A minibinder against Xenopus S100-G, swap by swap

The target is Protein S100-G from Xenopus: MANSPKSTLEKSIFDLVETYRKYAGDDCVLNQEELQKLAMKEFPTLCQSDEKEDIMKDVFAQMDMDGDNKVTFKEFALFYCYISISLAEMMCHCK

The starting binder has 64 residues: SLYEETIEIMRKADSAEEMREEIAAFKKKVKEAKKEDPDSPEVREMKRNLIMMRFYLQFYIMNN

Computed backbone of the complex, before any changes:
């Protein structure tokens, strides 16, 4: 139990890395098409919008800090953390 | 700041419908700003905040 990667936080870290790796190509980076496939599978509610293509274009642009049309795991993880921080702040306000 | 205003807007909304209305209104502001300079730091920040609003709506729906 304690040595299993099944604790909530351990699983979250492992799943983040493994999910990214599943969609990254042989060069271990995501292009826009690969990120869209990731989002359609892992964030399906977001991708039910009529605007999903525009949303994903914007998400890719937010992650691609270098503007080289590739998203590294560092860029992906930083944006993932930004999402998490924003959600936590919105949740912590009761009124 | 725009970030803090976005947090307040979503925090004050009492339903998914109100959140959708706020997202729609903010989306219009983004479209207007894009006409002036689609690649500006302000537009980039606005787009980031719009994305966060959409994620929060998804989270709200899943938990209510």
């Amino acid at each position: 139990m304690a040595n299993s990667p099944k604790s909530t936080l351990e699983k979250s870290i492992f799943d983040l890395v493994e999910t990214y790796r599943k969609y990254a190509g042989d060069d271990c980076v995501l292009n826009q098409e690969e990120l869209q496939k990731l989002a359609m599978k892992e964030f399906p509610t977001l991708c039910q919008s009529d605007e999903k293509e525009d949303i994903m274009k914007d998400v890719f642009a937010q992650m691609d800090m270098d503007g080289d049309n590739k998203v590294t795991f560092k860029e992906f993880a930083l944006f993932y953390c930004y999402i998490s921080i924003s959600l936590a702040e919105m949740m912590c306000h009761c009124k | 700041s725009l970030y803090e205003e976005t947090i307040e807007i979503m925090r004050k909304a009492d339903s998914a419908e109100e959140m959708r209305e706020e997202i729609a209104a903010f989306k219009k502001k983004v479209k207007e700003a894009k006409k002036e300079d689609p690649d500006s730091p302000e537009v980039r920040e606005m787009k980031r905040n719009l994305i966060m609003m959409r994620f929060y709506l998804q989270f709200y729906i899943m938990n209510n």

The site is mostly helical. Target residues F43, L46, V59, F79, Y82, I83, L87, M90 and M91 make a hydrophobic surface, bordered by the acidic E51, D58 and E89. The binder lays its third helix along this surface, while its first helix meets the target between S86 and H93. All structures and outcomes here are computed, so each verdict reflects a prediction about the interface and no laboratory measurement. Every step makes its swaps in the best binder so far, the parent sequence.

Step 1 makes the swaps K27H, R44Q and N49S. In the parent, K27 forms a salt bridge with target E51, R44 packs and hydrogen bonds with target Q62, and N49 grazes target Y82. The bottom line is poorer predicted binding. The variant has no reliable placement on the target, so losing the salt bridge is only one possible cause.

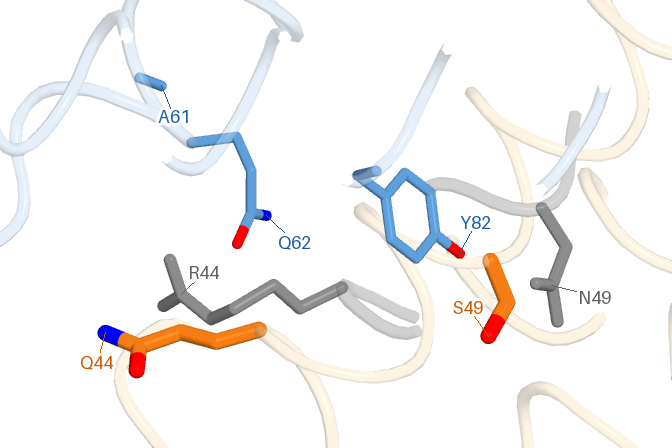
R44Q and N49S near target A61, Q62 and Y82, with old side chains gray, new ones orange and target residues blue. Only one of the repeated predictions is pictured each time, with dashes for its possible hydrogen bonds; the text goes by what most predictions agree on, which may be fewer bonds.

Step 2 tries K28R and V30I in the second helix, where neither residue holds a contact with the target. This is likely a binder on par with the parent sequence. The new side chains also stay off the interface, and although binder Y3 adds packing against target S86, the parent is kept.

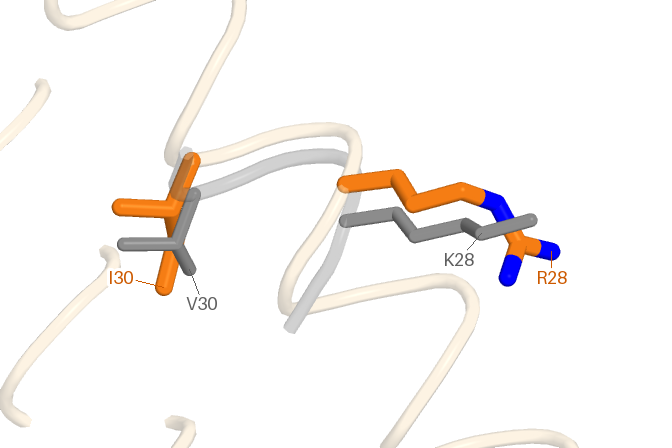
K28R and V30I, with no target residue near enough to draw.

Step 3 pairs Y3R with F55K. Y3 hydrogen bonds to target S86 and E89, and F55 sits against target F43, L46 and I83. The variant is predicted to bind far less tightly than the parent. No dependable complex emerges. Burying a lysine among those hydrophobic residues would probably be costly, though the loss of Y3 may contribute too.

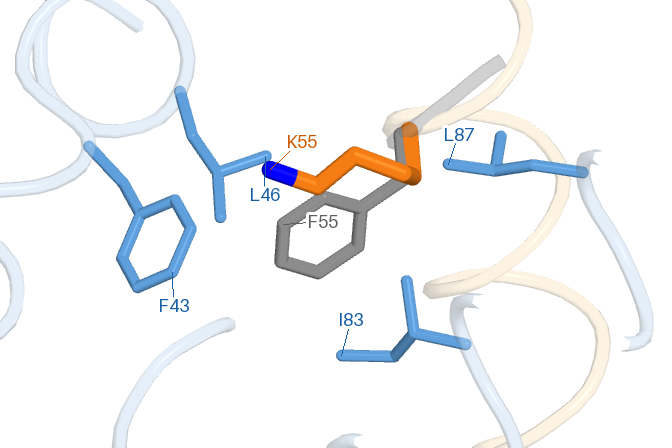
F55K, laid onto the parent's pose, beside target F43, L46, I83 and L87.

Step 4 combines R11D and I51W. R11 rests on target H93, while I51 fits against target D58, V59 and F79. In terms of predicted binding, this is a setback, and the binder's position becomes uncertain. Tryptophan may be too bulky here, and an aspartate may be unwelcome near target E89.

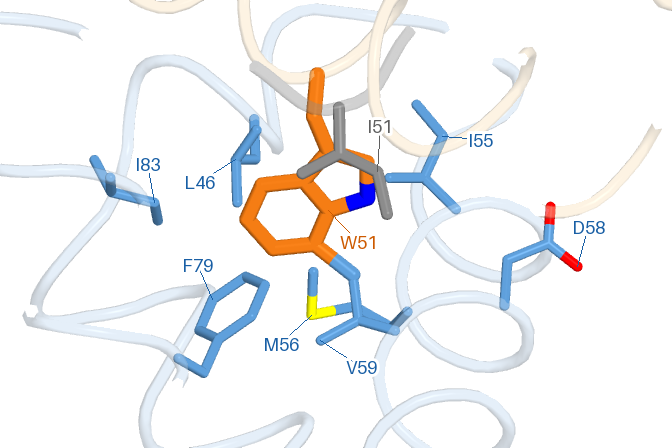
I51W with target L46, I55, M56, D58, V59, F79 and I83.

Step 5 brings E32A and R48K. E32 has no regular partner on the target, whereas R48 hydrogen bonds to target Q62 and lies against both it and Y82. On balance, computed binding is unaffected, and the parent stays. Lysine keeps the packing without the hydrogen bond, which suggests that bond is dispensable.

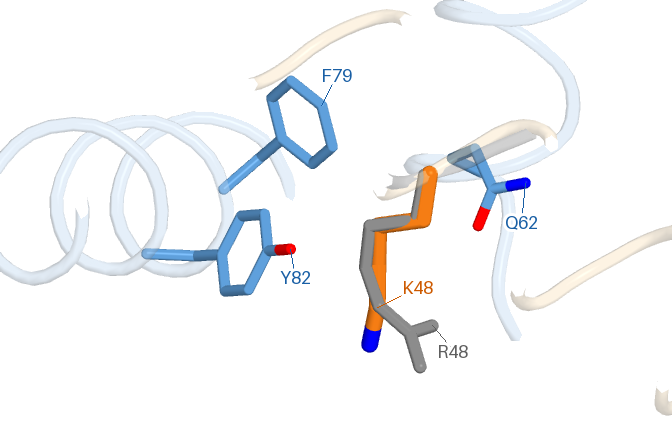
R48K beside target Q62, F79 and Y82.

Step 6 makes I7V and F59Y. I7 touches target E89 and M90, and F59 touches target M91. The pair likely leaves the binder level with the parent, and is not carried forward. Both new residues keep the same partners, so there seems to be room for a methyl group less at one position and a hydroxyl more at the other.

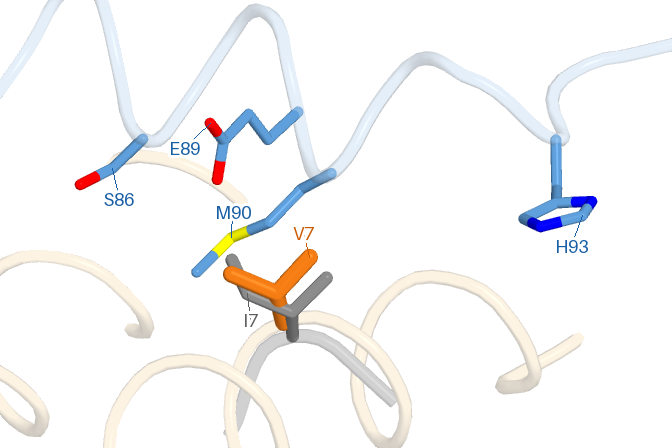
I7V beside target S86, E89, M90 and H93.

Step 7 combines R48T with I51W, changing the arginine on target Q62 and Y82 and the isoleucine on target D58, V59 and F79. The modelled complex is less tight than the parent's, with no trustworthy geometry. Both variants carrying W51 have now lost ground, which points toward crowding, although neither tests that swap alone.

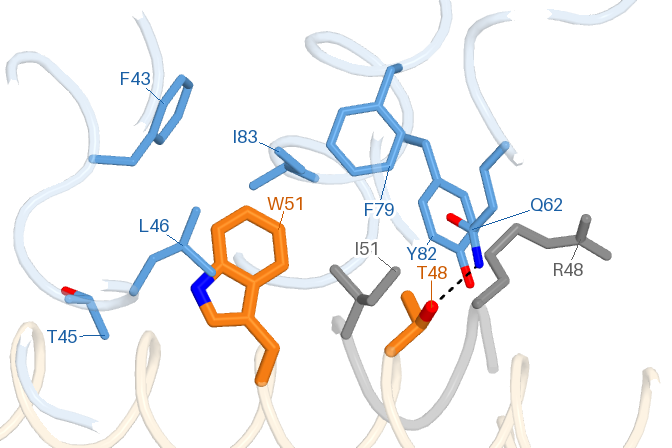
I51W and R48T with target residues including L46, Q62, F79 and Y82.

Step 8 introduces K47M, F55L and F59R. K47 makes a salt bridge with target D58, F55 covers target F43, L46 and I83, and F59 meets target M91. For predicted binding, this is a long step backward. The new contacts cannot be read reliably, but removing two aromatic rings and a charge pair plausibly strips away much of the third helix's grip.

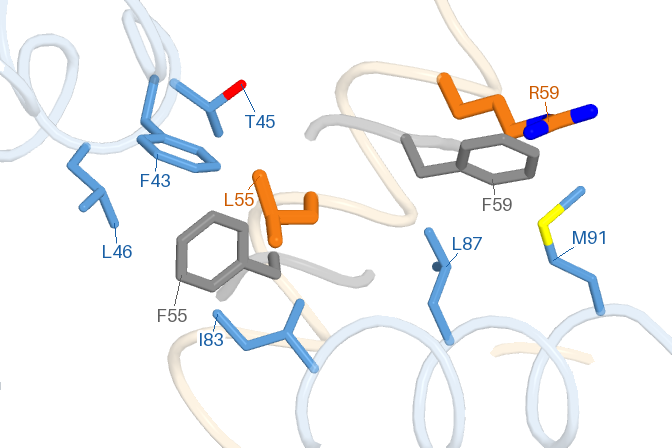
F55L and F59R with target F43, T45, L46, I83, L87 and M91.

Step 9 tries K47R, I51K and R54K. K47 pairs with target D58, and I51 lies on target D58, V59 and F79. R54 bridges to target E51 while leaning on L46 and I55. The upshot is weaker predicted binding, without a well-defined pose. Two swaps conserve charge, so my first suspect is the new charge at position 51, facing largely nonpolar neighbours.

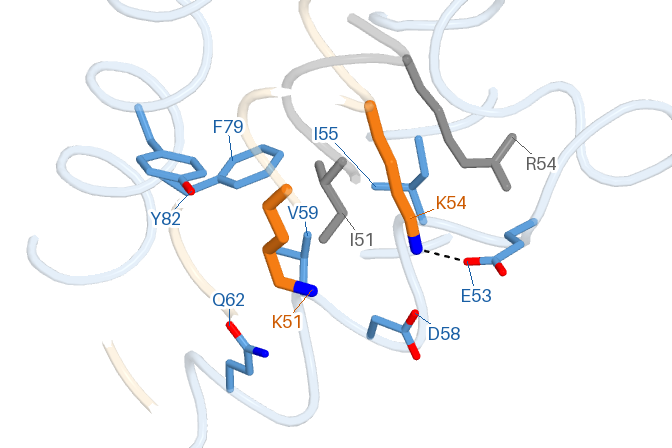
I51K and R54K with target residues including I55, D58, V59 and F79.

Step 10 makes Y56L and Y60F. Y56 lies against target L87 and M90, and Y60 has no persistent contact. This is likely a far better binder, and it becomes the parent sequence. L56 keeps both partners and adds target S86, while F60 stays unengaged. Elsewhere, binder Y3 gains packing on target S86 and F59 on target I83, while I7 loses target M90. The smaller leucine may let the helix seat more snugly, but the two swaps cannot be credited separately.

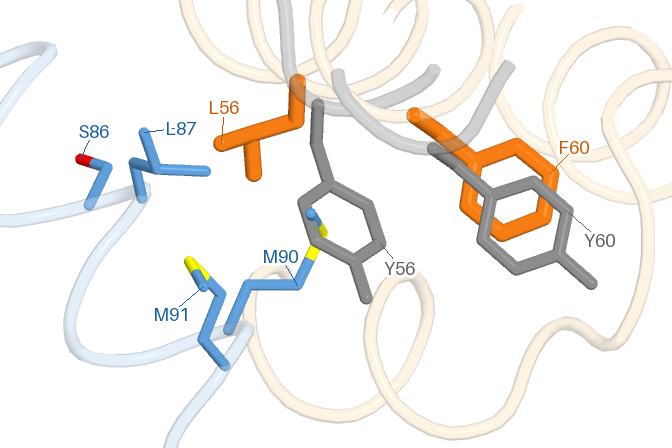
Y56L and Y60F near target S86, L87, M90 and M91.

Step 11 brings K34E, Q58P and F59Y. In the current parent K34 is off the interface, Q58 touches target F43 and T45, and F59 touches target I83 and L87. The variant is expected to bind more tightly, and all three swaps are carried forward. P58 sits on target T45 and L46, Y59 moves to T45, and E34 remains free. Binder R11 gains a salt bridge to target E89 as K27 loses its bridge to target E51. Proline usually disrupts a helix, but near the chain's end it may permit a useful adjustment; the contacts do not settle the cause.

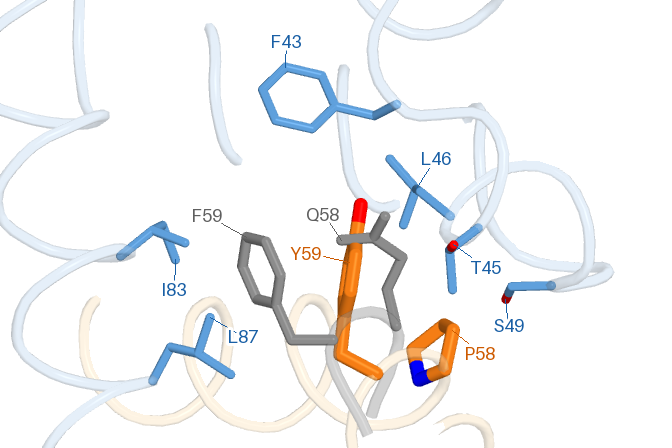
Q58P and F59Y with target F43, T45, L46, S49, I83 and L87.

Step 12 pairs D14E with N63L. D14 lies in a loop without a target partner, and N63 only brushes target M91. In terms of computed binding this is an improvement, and the variant becomes the parent. L63 now packs against M91, E14 stays out of contact, and binder R44 gains packing on target Q62. Leucine suits a methionine neighbour better than asparagine does, which is the likelier explanation, though it is not tested alone.

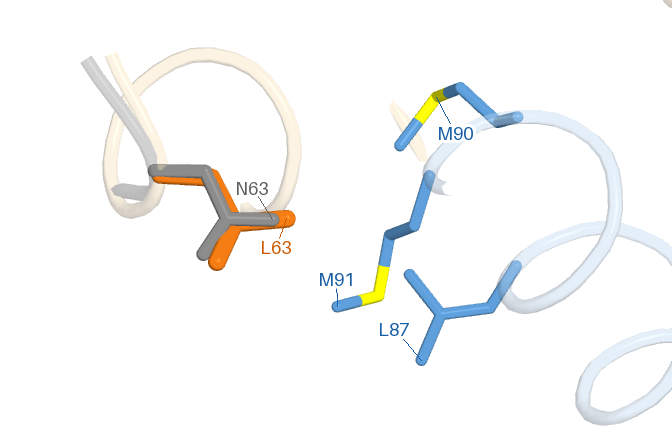
N63L beside target L87, M90 and M91.

Step 13 makes M10Q, I51M and L56I. M10 touches target M90, I51 meets target D58, V59, Q62 and F79, and L56 spans target S86, L87 and M90. The net result is much poorer predicted binding. Q10 keeps M90 and adds hydrogen bonding to S86, M51 retains its partners, and I56 holds only M90. The beta-branched isoleucine may fit badly, glutamine may be costly to bury, or methionine may be too flexible. Whichever applies, the new hydrogen bonds do not compensate.

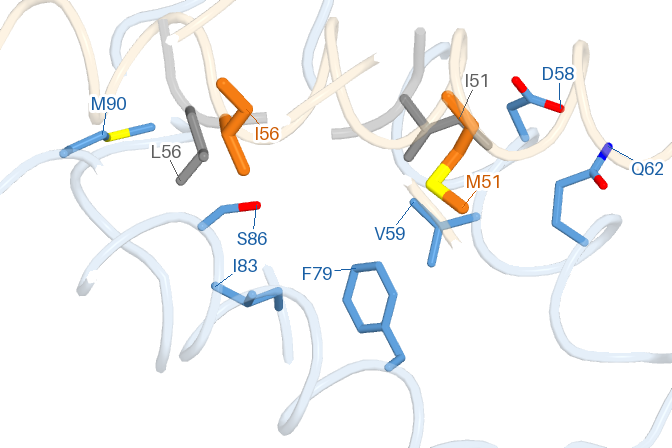
I51M and L56I with target D58, V59, Q62, F79, I83, S86 and M90.

Step 14 tries E17D and K27R in the second helix, where neither residue currently engages the target. The binder is likely comparable to the parent, which is retained. D17 finds no partner, while R27 restores a salt bridge to target E51. That it brings no clear gain suggests this charge pair is worth little, perhaps because water competes for it.

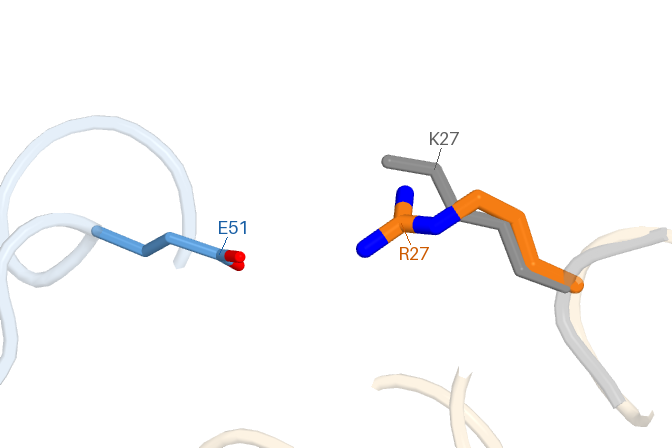
K27R beside target E51.

Step 15 combines R54F and Y59Q. R54 now bridges to target E51 and D58 and lies along I55, while Y59 rests on target T45. The complex is predicted to be less tight than the parent's. F54 packs against target L46, S49 and I55, and Q59 shifts to target L87. Binder K27 and K47 pick up the two acidic residues, yet this apparently does not make up for losing the arginine, the tyrosine ring, or both.

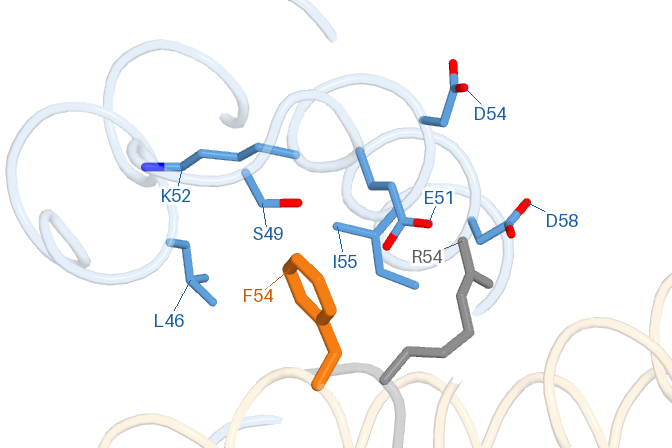
R54F with target residues including L46, S49, E51, I55 and D58.

Step 16 introduces Y3L, R44T and Y59D. Y3 packs on target Y82 and hydrogen bonds to S86, R44 holds target Q62 by packing and a hydrogen bond to its backbone, and Y59 touches target T45. For predicted binding, this is a large loss. The binder cannot be placed with any certainty, and weakening three separate attachment points at once may be the reason.

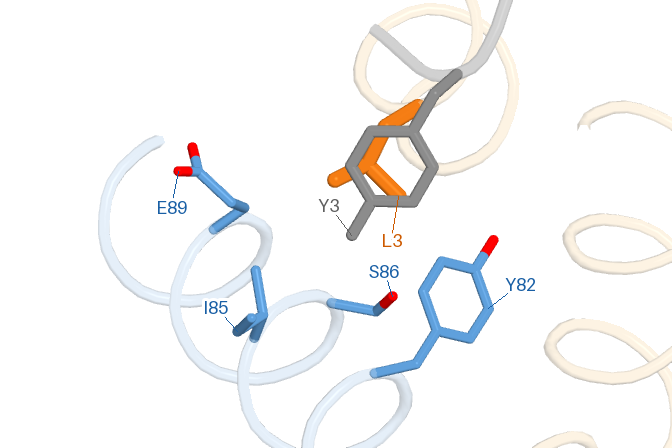
Y3L near target Y82, I85, S86 and E89.

The best design overall is the one from step 12: SLYEETIEIMRKAESAEEMREEIAAFKKKVKEAEKEDPDSPEVREMKRNLIMMRFLLPYFIMLN

It carries D14E, K34E, Y56L, Q58P, F59Y, Y60F and N63L. Its interface is modelled with confidence, and it is predicted to bind far better than the starting design.

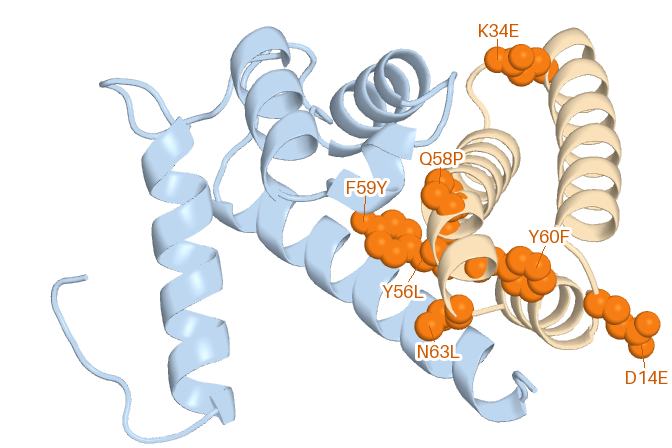
The final complex, with the target pale blue, the binder pale orange and side chains that differ from the start as orange spheres.

The predictions favor a binder whose third helix presents a well-fitted hydrophobic face. At its centre, I51 meets target V59 and F79, the ring of F55 lies among target F43, L46, I55, M56, F79 and I83, and L56 covers target S86, L87 and M90, with M52 alongside on target Y82 and S86. Toward the chain's end, P58 and the aromatic Y59 rest on target T45, while the nonpolar F60 and L63 reach target M90 and M91. Around this core they favor side chains that both pack and make polar bonds: Y3 at target Y82 and S86, R11 at target E89 and M90, R44 at target Q62, and R54 at target E51, I55 and D58.

The cautions are inferences, since every swap comes with others. Conservative changes at binder positions 7 and 48 appear tolerated, and restoring the salt bridge from position 27 offers little. The predictions disfavor variants with lysine at 51 or 55, tryptophan or methionine at 51, or isoleucine at 56, as well as those that give up arginine at 44 or 54 or the aromatic ring at 3, 55 or 59.